# A nanobody against the helices of an OmpH family protein

The starting design is a 126-residue nanobody that rests all three of its binding loops on a helical surface of its target, a bacterial outer membrane protein of the OmpH family. Every structure and outcome described here is predicted by computation, not measured.

Target sequence: MKKLLYFMISLLICSTLSANEIGFIDTELVFQKAKFVQKFRENFSEKEKEFNKLIEKKSKKIEEAIAKKKPEEDIRKMVSKRDEELEPKKQELMQYEMSFRQNFLLNITSTAKKVAEELGIDMVIDKQIVYFGGFDLTDLVIERLNK

Starting nanobody: QVQLVESGGGLVQAGGSLRLSCAASGRTFSINAMGWYRQAPGKQRELVAAITSSGSTIYGDFVKGRFTISRGNAKNTVYLQMNSLSVEDTAVYYCAAATKYSALGGYKGPEQYDYWGQGTQVTVSS

Residues are numbered sequentially along each chain, not by an antibody scheme. In CDR1, Phe29 lies against the target's Ile62, Glu63, Ile66, Val79 and Arg82, while Arg27 forms a salt bridge with Glu63. In CDR2, Ser53 hydrogen-bonds to target Lys90, and Ser54 rests on Met94. CDR3 sets Tyr101 against target Glu48, Phe51 and Leu93, and Ala103 against Phe44. This loop also makes backbone hydrogen bonds with target Asn52, Glu48 and Glu97, and its Lys108 pairs with Glu28.

Each round mutates the incumbent, the best design so far, and is judged against it.

## The aromatic contacts and CDR2

Round 1 introduces Tyr101Leu, replacing the ring that lies on target Glu48, Phe51 and Leu93. The variant ranks far worse and cannot be placed reliably on the target. Leucine is hydrophobic too, so the site probably calls for the reach or flat face of a ring.

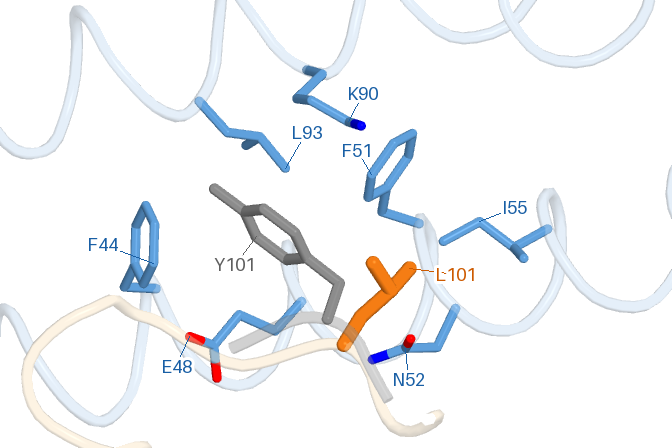
Tyr101Leu overlaid on the incumbent's pose near Phe51 and Leu93, with the old side chain gray, the new one orange and target residues blue. These views use one predicted model apiece and draw its polar contacts as dashes; the text counts only contacts that most of the models share.

Round 2 combines Phe29Leu, in the target patch around Ile62, Ile66 and Val79, with Ser53Gly, at the serine bonded to target Lys90. Together they rank far worse, leaving no dependable pose. A smaller hydrophobic surface, a missing hydroxyl or a looser CDR2 could each be responsible.

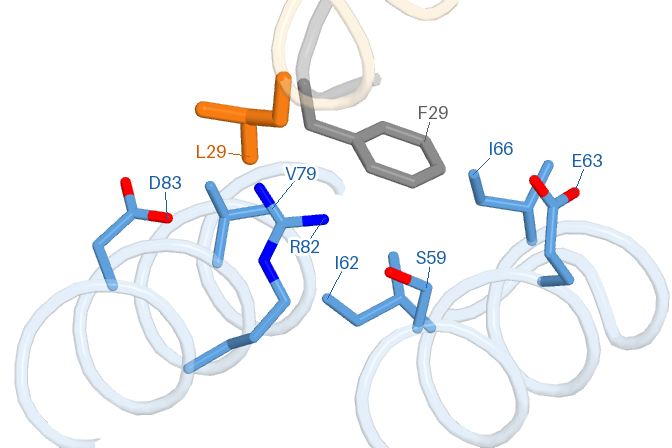
Phe29Leu overlaid on the incumbent's pose among target Ile62, Ile66 and Val79.

In round 3, Tyr101Phe removes only the hydroxyl from the ring beside target Glu48, Phe51 and Leu93. This design ranks better and becomes the incumbent. Phe101 keeps those contacts and the backbone bond to Asn52, and now also meets target Phe44. A wholly nonpolar ring likely settles more easily among these largely hydrophobic neighbors.

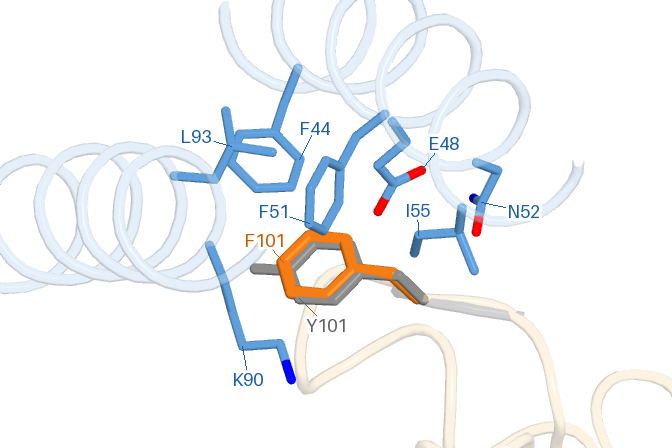
Tyr101Phe with target Phe44, Glu48, Phe51 and Leu93.

Round 4 applies Phe101Asp to that same ring, together with Ser53Thr at the contact with target Lys90. The result ranks far worse, and its binding mode is uncertain. A carboxylate would plausibly be unwelcome among hydrophobic residues and near Glu48, although the threonine's share is unknown.

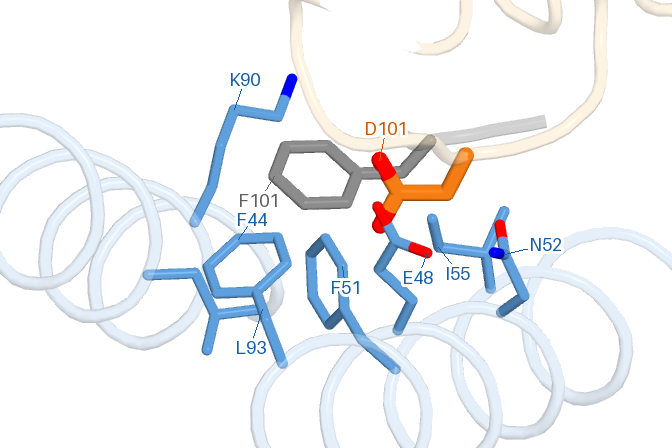
Phe101Asp overlaid on the incumbent's pose near target Phe44, Glu48 and Phe51.

## Along CDR3 and CDR1

Round 5 pairs Ala98Ser, at a residue with no lasting target contact, with Ser102Ala, at one that hydrogen-bonds to target Glu48. The pair ranks better, and both mutations are carried forward. Ser98 still makes no regular contact and Ala102 only grazes Glu48, but Phe101 now extends to target Lys90 and Met94. The loop may seat its ring more favorably, though neither mutation can be credited alone.

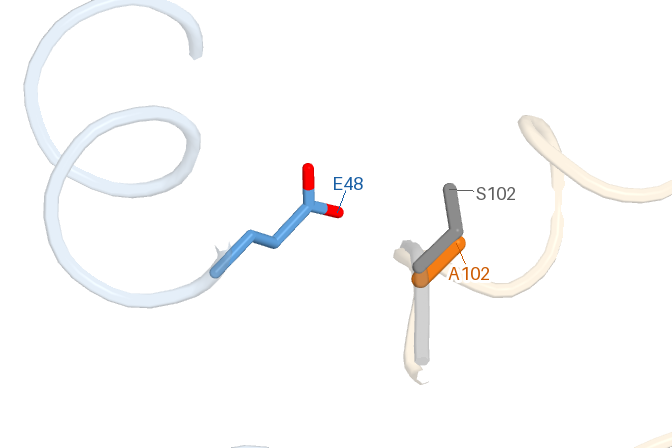
Ser102Ala beside target Glu48.

Round 6 tests Arg27Lys, at the salt bridge to target Glu63, and Ala103His, at the alanine resting on target Phe44. The design ranks far worse. Lys27 loses steady contact with the target, whereas His103 keeps the alanine's contacts and adds a hydrogen bond to Glu48. The lost salt bridge may be the cost, but so may the bulk of histidine; an extra hydrogen bond does not guarantee an improvement.

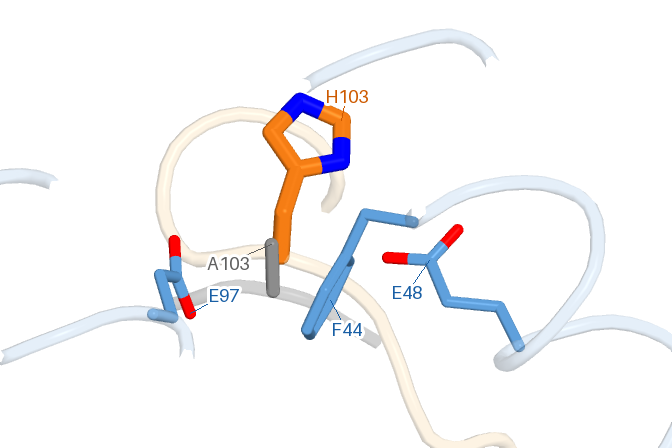
Ala103His with target Phe44, Glu48 and Glu97.

Round 7 makes Phe29Glu, where the incumbent's ring touches target Ser59, Ile62 and Val79. It ranks far worse, with no convincing placement of the nanobody. This lone mutation suggests that the patch needs a nonpolar partner, since glutamate is costly to strip of water and would lie near target Glu63.

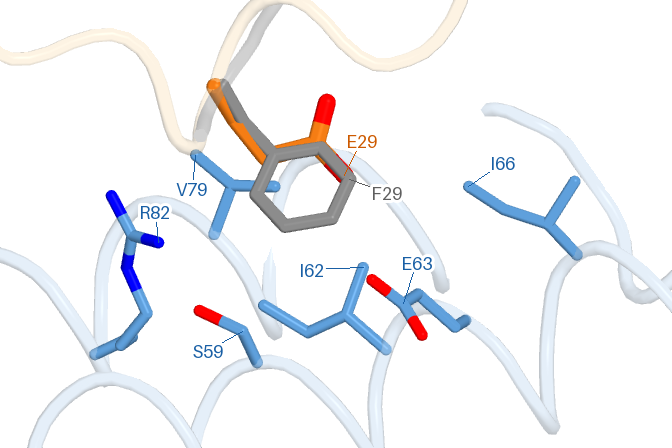
Phe29Glu overlaid on the incumbent's pose near target Ile62, Glu63 and Val79.

In round 8, Phe101Leu replaces the ring lying among target Phe44, Phe51, Lys90, Leu93 and Met94, while Gly105His alters a residue that skims target Glu97 and Arg101. A far worse ranking follows, without a reliable pose. Leucine at 101 fares similarly on its own in round 1, so losing the ring may be explanation enough.

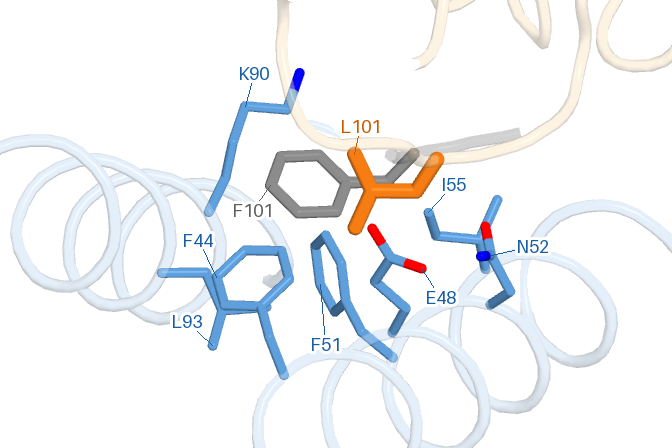
Phe101Leu overlaid on the incumbent's pose near target Phe44, Phe51 and Leu93.

## In and around the Phe51 patch

Round 9 introduces Asn32Phe at a CDR1 residue in light contact with target Ile55 and Lys90. The variant ranks far worse, and the complex becomes poorly defined. There may be too little room here for a rigid ring.

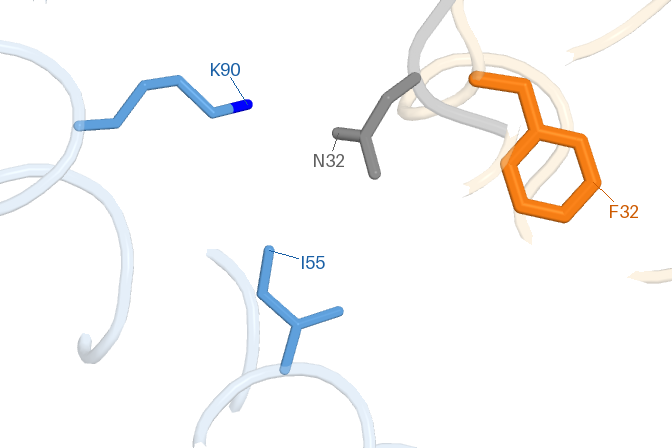
Asn32Phe overlaid on the incumbent's pose beside target Ile55 and Lys90.

Round 10 changes the same lightly engaged residue with Asn32Leu and adds Leu104Gln, where the backbone bonds to target Glu97. This too ranks far worse and yields no trustworthy pose. Position 32 may prefer a polar side chain, but the change at 104 clouds that inference.

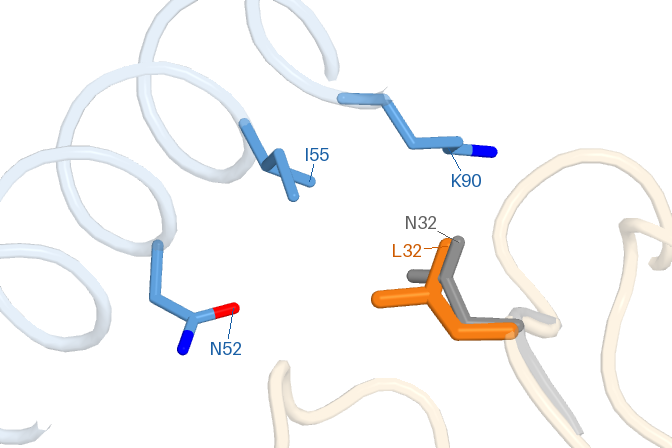
Asn32Leu overlaid on the incumbent's pose near target Asn52, Ile55 and Lys90.

With Phe101Tyr, round 11 returns the hydroxyl to the ring that touches target Phe44, Phe51, Lys90, Leu93 and Met94. The reversion ranks worse. Tyr101 picks up Glu48 but gives up Lys90 and Met94, while the nanobody's Phe29 regains its packing against target Arg82. As in round 3, the site appears to tolerate tyrosine but prefer the less polar ring.

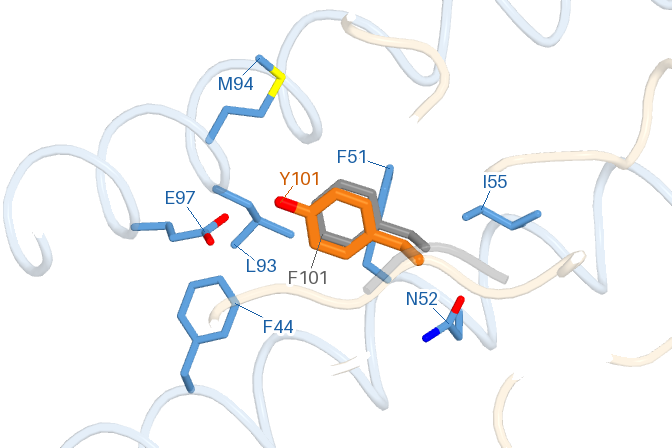
Phe101Tyr with target Phe44, Phe51, Leu93 and Met94.

## The CDR3 flanks

Round 12 makes Thr99Tyr at a position with no consistent target contact. The design ranks far worse and has no well-defined pose. Contacts do not explain this; the large ring might distort the loop that presents Phe101.

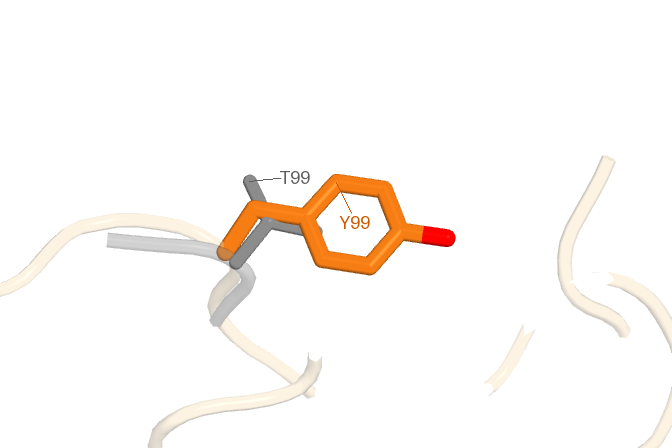
Thr99Tyr overlaid on the incumbent's pose, with no target residue close enough to draw.

Round 13 joins Leu104Lys, at the backbone bond to target Glu97, with Gly105Trp, at the glycine that brushes Glu97 and Arg101. The combination ranks far worse, and no clear binding mode emerges. Both variants that enlarge Gly105 fare badly, perhaps because the loop needs its small size or flexibility, but each carries a second mutation.

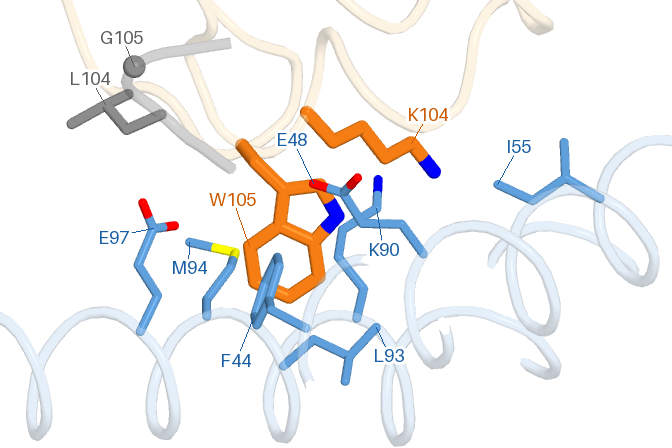
Leu104Lys and Gly105Trp overlaid on the incumbent's pose near target Leu93, Met94 and Glu97.

In round 14, Leu104Ser alone alters the residue whose backbone meets target Glu97. It ranks worse. Ser104 retains that hydrogen bond, so the contacts offer no explanation. Leucine may help shape the loop, which would also fit the results with glutamine and lysine.

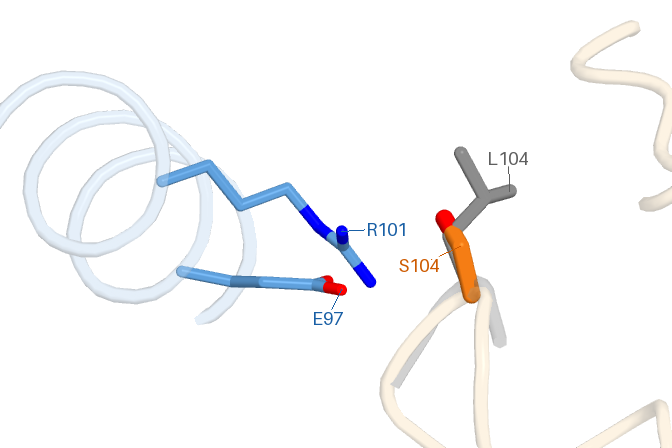
Leu104Ser with target Glu97 and Arg101.

## The rim at Ile55, Lys90 and Met94

Round 15 introduces Asn32Gln, lengthening the amide side chain that grazes target Ile55 and Lys90. The variant ranks better and takes over as the incumbent. Gln32 touches the same residues just as lightly, so no new contact accounts for the gain. Set beside phenylalanine and leucine, it suggests that a flexible, polar group suits this position.

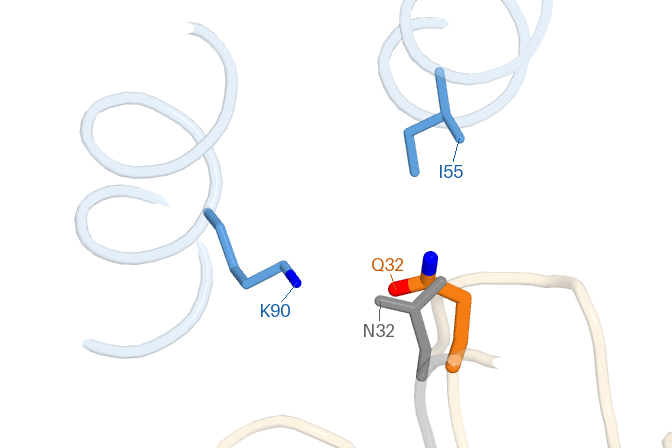
Asn32Gln beside target Ile55 and Lys90.

Round 16 tests Ser56Asn at a CDR2 residue in marginal contact with target Met94. The ranking is essentially unchanged, and the incumbent keeps its serine. Asn56 makes the same faint contact, which is probably too peripheral to matter much.

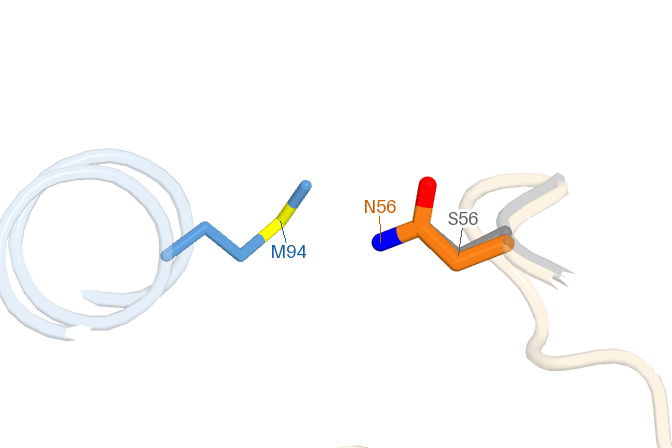
Ser56Asn beside target Met94.

## The interface as a whole

The best design comes from round 15 and carries Asn32Gln, Ala98Ser, Tyr101Phe and Ser102Ala. It ranks far better than the starting nanobody, although its interface is predicted with only moderate confidence.

Final nanobody: QVQLVESGGGLVQAGGSLRLSCAASGRTFSIQAMGWYRQAPGKQRELVAAITSSGSTIYGDFVKGRFTISRGNAKNTVYLQMNSLSVEDTAVYYCAASTKFAALGGYKGPEQYDYWGQGTQVTVSS

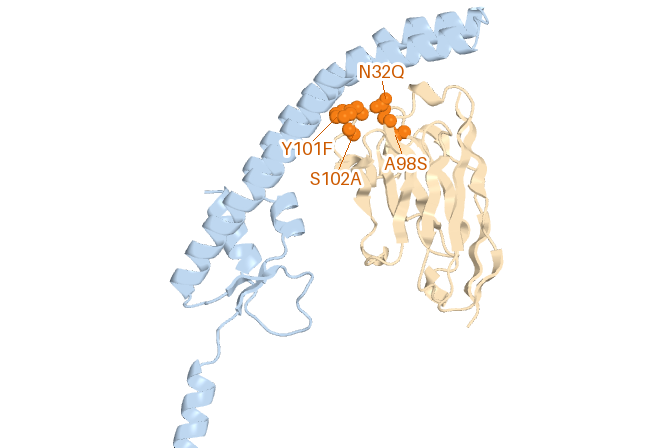
The final complex, with the target pale blue, the nanobody pale orange and side chains that differ from the start as orange spheres.

The predictions favor a binder that sets a nonpolar aromatic ring on each of two target patches: Phe29 against Ile62, Ile66 and Val79, and Phe101 among Phe44, Phe51, Lys90, Leu93 and Met94. Backbone hydrogen bonds from binder positions 29, 101, 103 and 104 accompany these anchors, while the small Ser53 and Ser54 meet target Lys90 and Met94. The starting salt bridges are not among the final design's steady contacts.

Around the anchors, the predictions favor glutamine at 32, leucine at 104, and Ser98 together with Ala102. They count against replacing either ring with leucine or an acidic residue, and against a large ring at 32 or 99. Less certainly, they also discourage enlarging Gly105 or altering the Arg27 and Ala103 pair. Even residues that scarcely touch this target can matter greatly to predicted binding, probably because they help position the rings.